# Reshaping a helical minibinder against a rhodanese domain

The target is a rhodanese domain-containing protein from Gammaproteobacteria: MKVMYRFYQLVIVLSLFTMTACGLKSNLKADLPDKKRTELELYLTATEAYDLLKKDGKNILFIDVRTQAEVVSLGMPTFADANVPYLRKKQNENKKDLVVVNNDFVPAVEARLKEKGLHKQSTVLLICHQGNRSARATNALAGVGYKKVYHVTDGVTGWKKSDLPWADDTQ

The starting binder has 69 residues: DELEELSDDEFDTLREIVEVHIEDNGEEDLPAGVDLGDREAFIEFLRRHRERYREFIEGAVRLHRRRLQ

Structure prediction before any mutation:
Amino acid sequence: MKVMYRFYQLVIVLSLFTMTACGLKSNLKADLPDKKRTELELYLTATEAYDLLKKDGKNILFIDVRTQAEVVSLGMPTFADANVPYLRKKQNENKKDLVVVNNDFVPAVEARLKEKGLHKQSTVLLICHQGNRSARATNALAGVGYKKVYHVTDGVTGWKKSDLPWADDTQ
Amino acid sequence: DELEELSDDEFDTLREIVEVHIEDNGEEDLPAGVDLGDREAFIEFLRRHRERYREFIEGAVRLHRRRLQ
Repeated sequence: MKVMYRFYQLVIVLSLFTMTACGLKSNLKADLPDKKRTELELYLTATEAYDLLKKDGKNILFIDVRTQAEVVSLGMPTFADANVPYLRKKQNENKKDLVVVNNDFVPAVEARLKEKGLHKQSTVLLICHQGNRSARATNALAGVGYKKVYHVTDGVTGWKKSDLPWADDTQ
Repeated sequence: DELEELSDDEFDTLREIVEVHIEDNGEEDLPAGVDLGDREAFIEFLRRHRERYREFIEGAVRLHRRRLQ
């Protein structure tokens, strides 16, 4: 009986040590606002995203998930492969405008993967204005089985603040 | 005042951007009982928050006035 009790004590101590190590990594990510956190926990700042895209961009689908109105009026990152809005306006039955999730978001991302010669297991990188929509968009992709979806936590705000390449495509 | 002189296209573009921004980031700055679907209320909201939305205002204006040139 005493040998079993001491073995149990050792297992408990090892479990606590493991939890402490996991807690330390969680503390390094604790500075992100909750709205920017994702199920996959894959995060890049704008400068980290730019460095990755320079190195490996042909193997990454980089999507701006802002509205078309934002992109056409303000531009988007030069490296972005496409604009695929996550939120859109919808007029309801009472002619009242609503902001809703774009039901075509996931299929449109899938189409852009195919167009670039990529697949569901490829790296996807999402950017929006400040990192809130892109976190939600990441979770939408994770919910259908995507495993390598990053988002830019400081958004195009961070991208422009860091003076990274920008395309203003006002027509 | 530039906000009073917005064309219908400029106003529609700007309202879409701002409404999505509010939905995405929260609306803690909205006065109680304000209907942003009303043009006058929306313009007054933007006037009150001009610096926060300056980039959006300038972008919407630039987009539509560039096409006229």

Binder helix 1 lies across the target's T67, A69 and E70, the strand residues L87, K89, D97 and V99, and a polar patch at N132 and R133. Binder helix 2 meets the target's V72, S73, L74 and H129. Nothing here is measured: all structures and outcomes are computed.

Each candidate carries mutations in the binder and is compared with the working design, the best so far. A mutation is carried forward only where stated.

## The end of helix 2

The first candidate is R67Q, at a binder arginine with no lasting target contact. In the modelled complex, it binds about as favorably as the working design. The glutamine finds no steady partner either, so this charge appears dispensable.

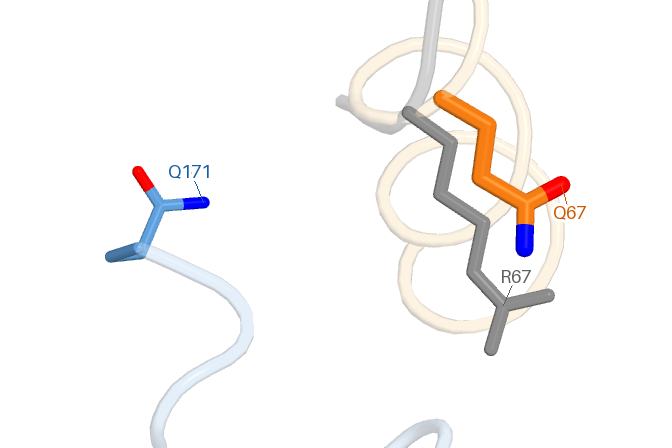
R67Q near target Q171, with the old side chain gray, the new one orange and target residues blue. Each close-up shows one of several predicted models, with close polar atoms joined by dashes; the text follows the consensus of the predictions, so the two can differ.

L63F replaces a leucine resting against target V72, S73 and T170. Predicted binding versus the working design: roughly equivalent. The ring keeps V72 and S73 but loses T170, and its extra bulk seems to add nothing.

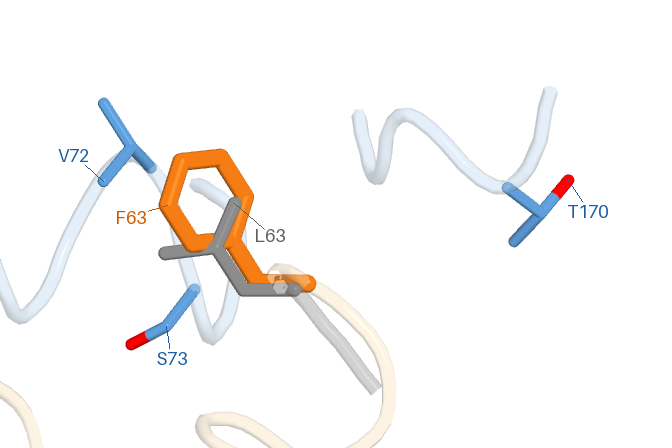
L63F with target V72, S73 and T170.

## Around the target helix at A69 and S73

E16Y changes a glutamate touching target A69 and K89, while F56T changes a ring lying against target L74 and H129. With both in place, the binder is expected to bind worse. Y16 adds target T67, V99 and a hydrogen bond to the K89 backbone, but T56 only grazes L74. Losing the aromatic packing may outweigh those additions.

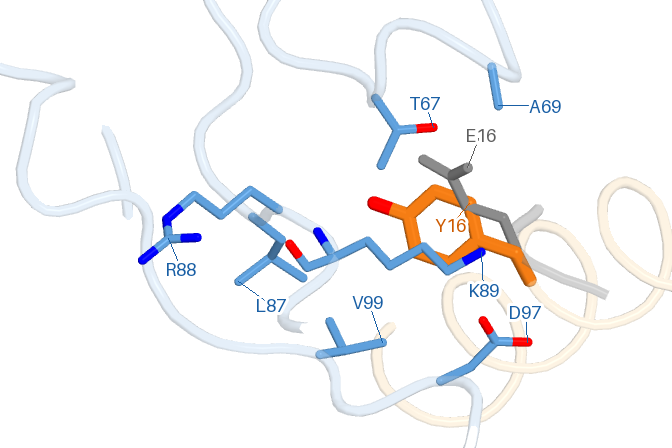
E16Y with target T67, A69, K89 and V99.

N25R removes an asparagine hydrogen-bonded to target N132, and A60N enlarges an alanine just within reach of target S73. In the model, this candidate binds less favorably than the working design. R25 bonds to target K35 through its backbone, and N60 bonds to S73. These new links may not make up for the one lost to N132.

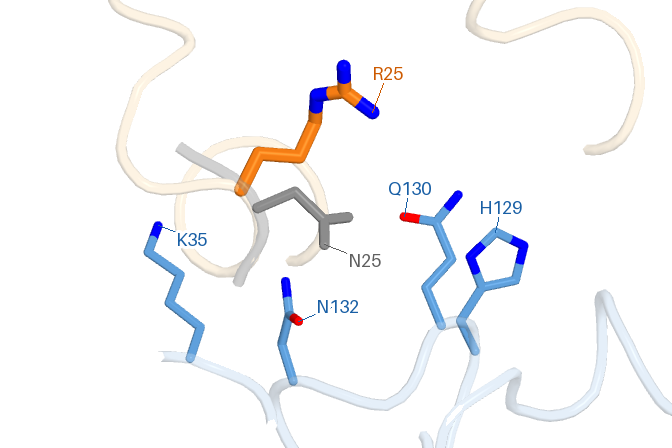
N25R with target K35, Q130 and N132.

E16Y, at the glutamate beside target A69 and K89, now comes with I17F, at an isoleucine nestled against target A69 and E70. Predicted binding versus the working design: far weaker. Y16 again bonds to the K89 backbone but leaves A69, while F17 keeps the isoleucine's partners. The contacts do not explain so large a drop, though a rigid ring may fit poorly at 17.

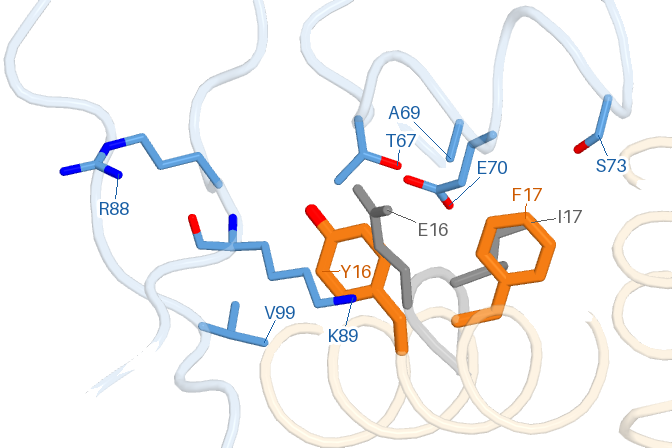
E16Y and I17F with target A69, E70 and K89.

T13Y and G59S enlarge a threonine that skims target A69 and a glycine that skims target S73 and L74. Together they are expected to weaken binding. Y13 covers target A69 and V72, and S59 bonds to the S73 backbone, but binder L63 loses V72. A side chain at 59 could be nudging helix 2 away.

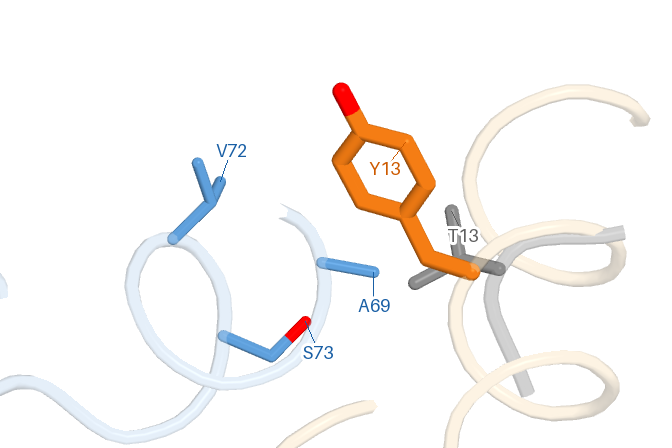
T13Y with target A69, V72 and S73.

## The R133 patch and the surrounding surface

D24E lengthens an aspartate that touches target N132 and holds target R133 by a salt bridge and a backbone hydrogen bond. Its companion, R62L, replaces an arginine at the fringe of target S73 and L74. The modelled complex is less favorable than with the working design. E24 keeps the salt bridge but loses the backbone bond, and L62 has no stable contact. Aspartate's shorter reach probably suits this patch better.

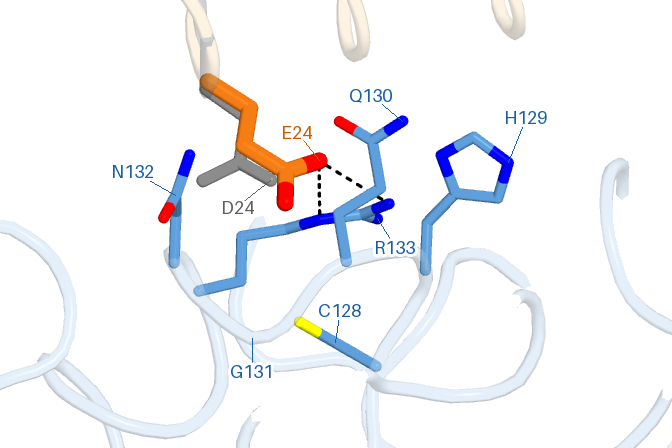
D24E with target N132 and R133.

E19A removes a salt bridge to target K89, and E23Y replaces a glutamate leaning on target V99. Predicted binding versus the working design: about the same. A19 only brushes V99, Y23 spans target L87 and V99, and binder D24 gains a salt bridge to target R136. Either the K89 bridge matters little or the gains offset it.

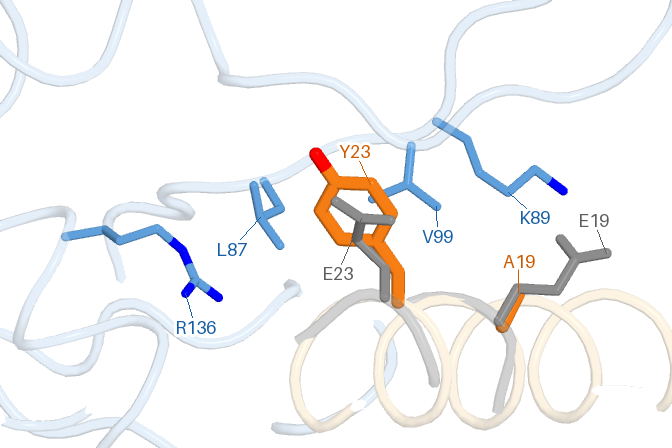
E19A and E23Y with target L87, K89, V99 and R136.

I17W puts the largest side chain where isoleucine meets target A69 and E70. The binder is expected to bind far worse. No reliable arrangement of the complex emerges, so new contacts cannot be described. Taken with I17F, this suggests too little room for an aromatic ring.

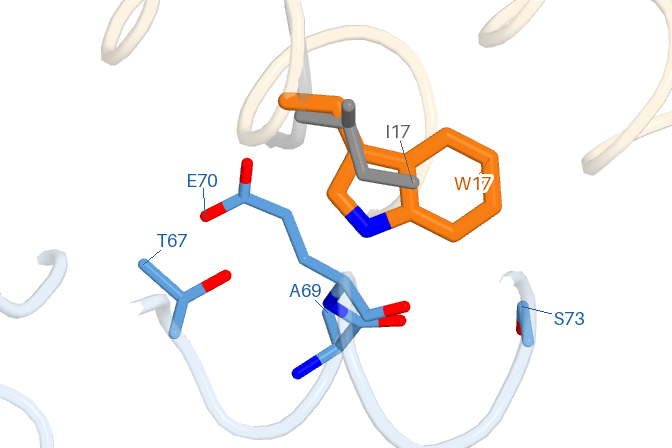
I17W with target A69 and E70.

D24L removes the aspartate paired with target R133, and R62Y replaces the arginine grazing target S73 and L74. In the model, this candidate binds far less favorably than the working design. L24 lies against target L87 and R133 without polar bonds, Y62 just reaches target Q171, and binder N25 loses target N132. Leaving R133 without its charge partner is a likely cost, although R62 changes in both candidates that alter D24.

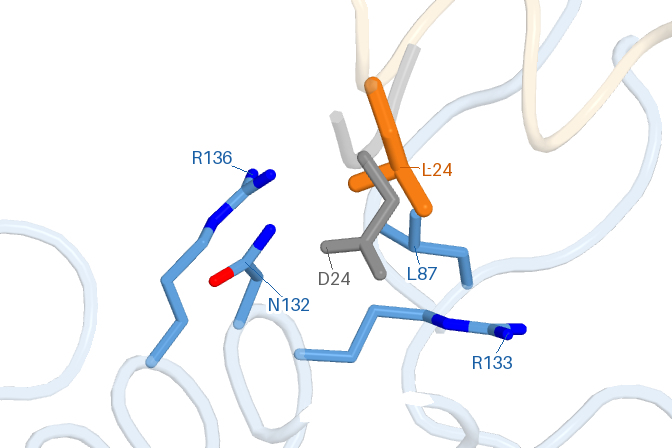
D24L with target L87, N132 and R133.

E55I replaces a glutamate that touches target L74 and pairs with target K160. Alongside it, L63I reshapes the leucine on target V72, S73 and T170. Predicted binding versus the working design: weaker. I55 loses the salt bridge and hardly reaches L74, while I63 retains only S73. Either loss could be responsible.

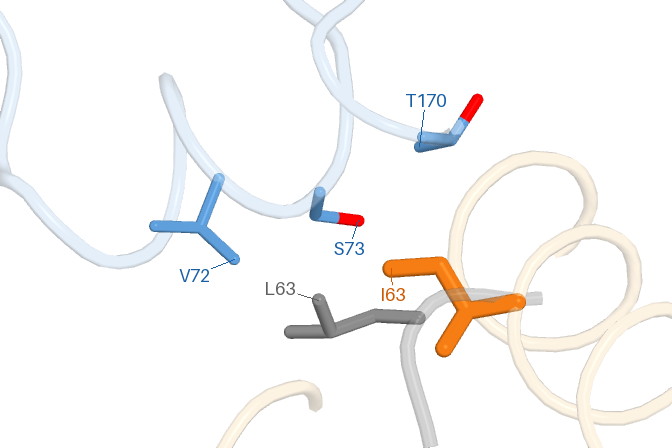
L63I with target V72, S73 and T170.

E16V alters the glutamate against target A69 and K89, and N25L the asparagine bonded to target N132. With these mutations, binding is expected to be worse. V16 keeps both partners and adds target T67, while L25 bonds only through its backbone, to target K35. As with N25R, the missing bond to N132 is a plausible cause.

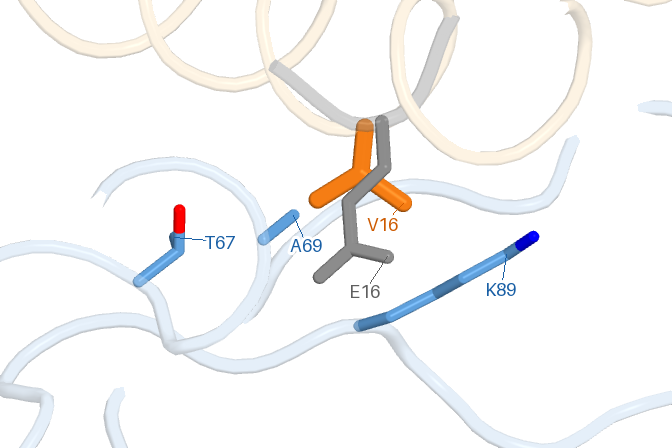
E16V with target T67, A69 and K89.

## The target's strands and their flanks

E16Y is next combined with E19I, replacing both the glutamate on target A69 and K89 and the one salt-bridged to K89. In the modelled complex, this candidate binds more favorably, and it becomes the working design. Y16 spreads over target T67, A69, R88, K89 and V99 and bonds to the K89 backbone, while I19 lightly touches V99. A less polar surface may suit these strands, but the pair does not reveal which mutation helps.

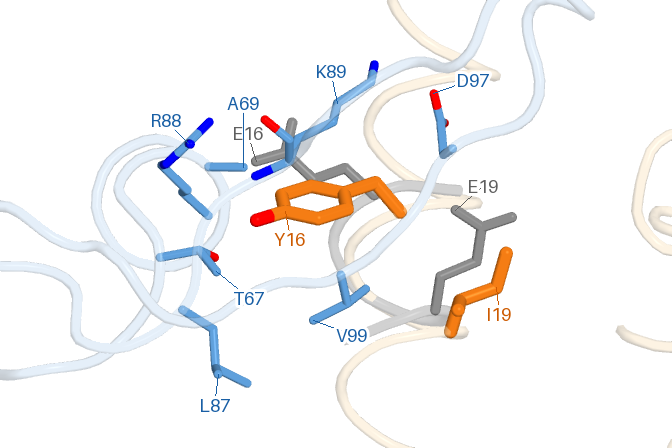
E16Y and E19I with target A69, R88, K89 and V99.

N25Y changes an asparagine that now hydrogen-bonds to target Q130 and N132, and through its backbone to target K35. Predicted binding versus the working design: weaker. Y25 keeps the backbone link and rests on Q130, but both other bonds disappear. This lone mutation supports the inference that a small polar side chain suits position 25.

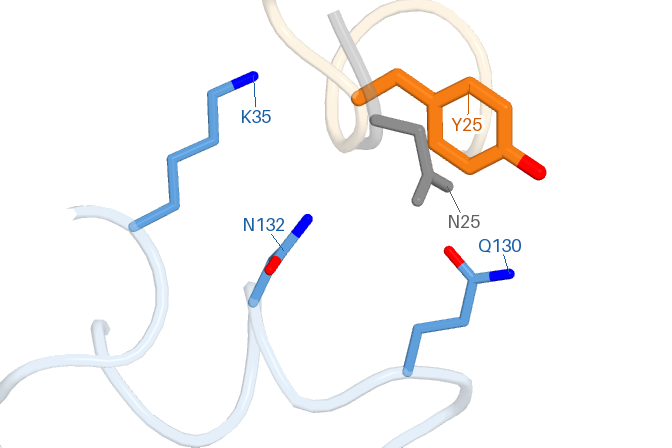
N25Y with target K35, Q130 and N132.

I19Y and G59H enlarge the isoleucine near target V99 and the glycine near target S73 and L74. The binder is expected to bind far worse. Y19 reaches target L98, and H59 presses against S73 and L74, bonding to the S73 backbone. Added contacts do not account for the loss, but crowding at 59 would agree with G59S.

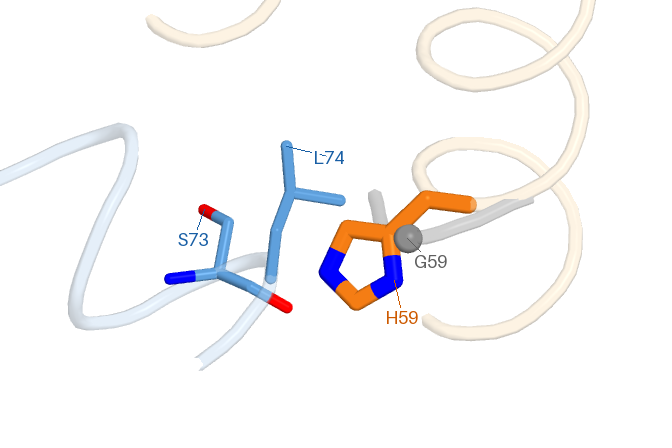
G59H with target S73 and L74.

T13I replaces the threonine skimming target A69, and E23H the glutamate on target V99. In the model, this candidate binds more favorably, so both mutations enter the working design. I13 settles onto A69 and H23 stays on V99, although binder D24 and N25 give up some hydrogen bonds. Both new side chains plausibly suit their nonpolar partners better, and neither can be credited alone.

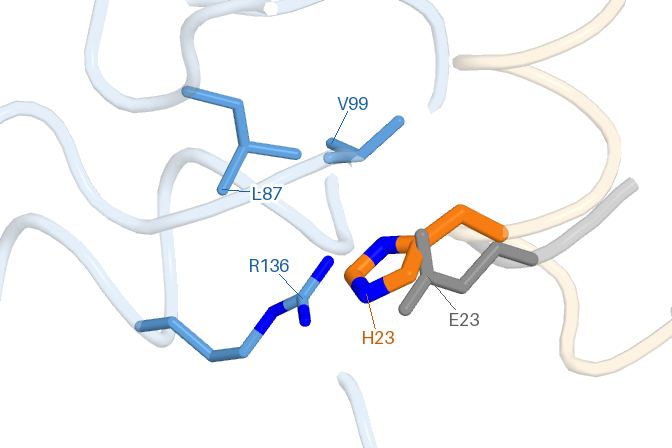
E23H with target L87, V99 and R136.

Y16E restores glutamate in place of the tyrosine that covers target T67, A69, R88 and K89 and bonds to the K89 backbone. Predicted binding versus the working design: stronger, and the mutation is kept. E16 touches only A69 and K89, but binder R15 regains its salt bridge to target D97 and binder G59 forms a backbone bond to target S73. An acid beside K89 may be worth more than broad packing, which suggests that E19I drove the earlier gain.

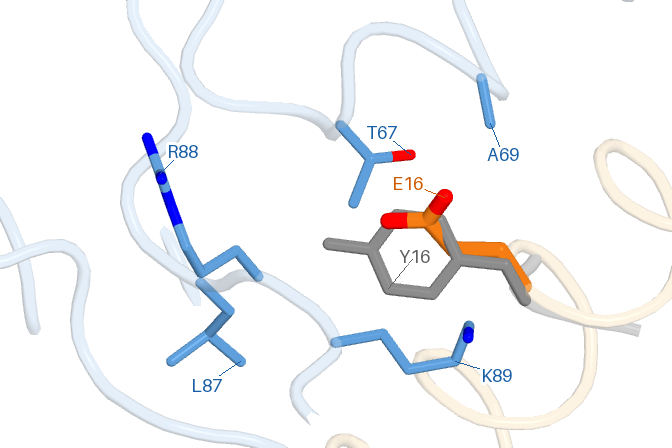
Y16E with target T67, A69, R88 and K89.

V20L enlarges a valine seated on target T67 and V99, while R66Q replaces an arginine now bonded to the backbone of target D168. Binding is expected to be worse. L20 adds target L87 and Q66 rests against target D169, but binder G59 and A60 lose their backbone bonds to target S73. Either mutation may unsettle helix 2.

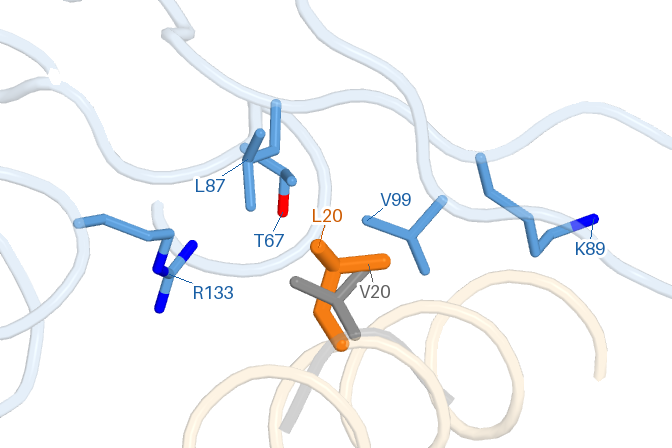
V20L with target T67, L87 and V99.

R15N replaces an arginine that pairs with target D97 while sitting near the like charge of target K89. With it, G59L replaces the glycine whose backbone bonds to target S73. The modelled complex is far less favorable than with the working design. N15 bonds to K89 but loses D97, and L59 contacts target L74 while binder F56 loses both L74 and H129. Leucine probably displaces its neighbor, and the missing salt bridge may add to the cost.

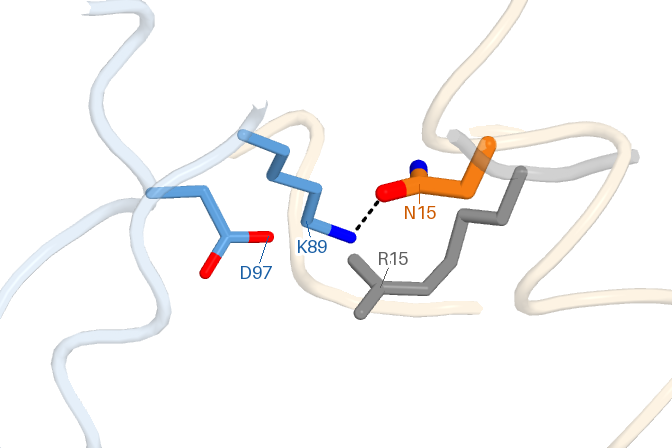
R15N with target K89 and D97.

## The whole interface

The best design carries T13I, E19I and E23H, and is predicted to bind far better than the start, with a confidently modelled interface: DELEELSDDEFDILREIVIVHIHDNGEEDLPAGVDLGDREAFIEFLRRHRERYREFIEGAVRLHRRRLQ

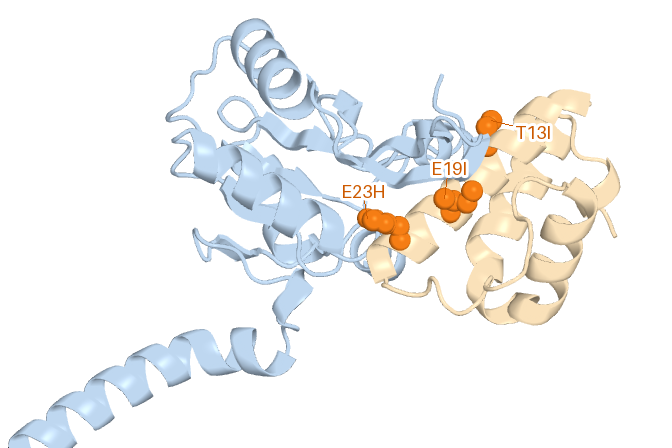
The final complex, with the target pale blue, the binder pale orange and side chains that differ from the start as orange spheres.

On binder helix 1, the predictions favor compact nonpolar side chains: I13 and I17 against target A69, V20 on target T67 and V99, and I19, which ends up beside target D97. H23 also covers V99. Charged residues frame this surface, with binder R15 paired to target D97, binder E16 beside target K89 and a short acid, binder D24, on target R133. Asparagine is preferred at 25, even though it has no steady contact in the final model.

On helix 2, they favor aromatic F56 against target L74 and H129, leucine or phenylalanine at 63 against target V72, and small G59 and A60, whose backbones bond to target S73. Binder E55 and R66 add hydrogen bonds to target H129 and D168. Most of these preferences rest on paired mutations and remain tentative.

The predictions argue against rings at 17, bulky replacements at 25, losing the acid at 24 and adding a side chain at 59. Throughout, they favor a close fit of both helices over extra contacts at any one position.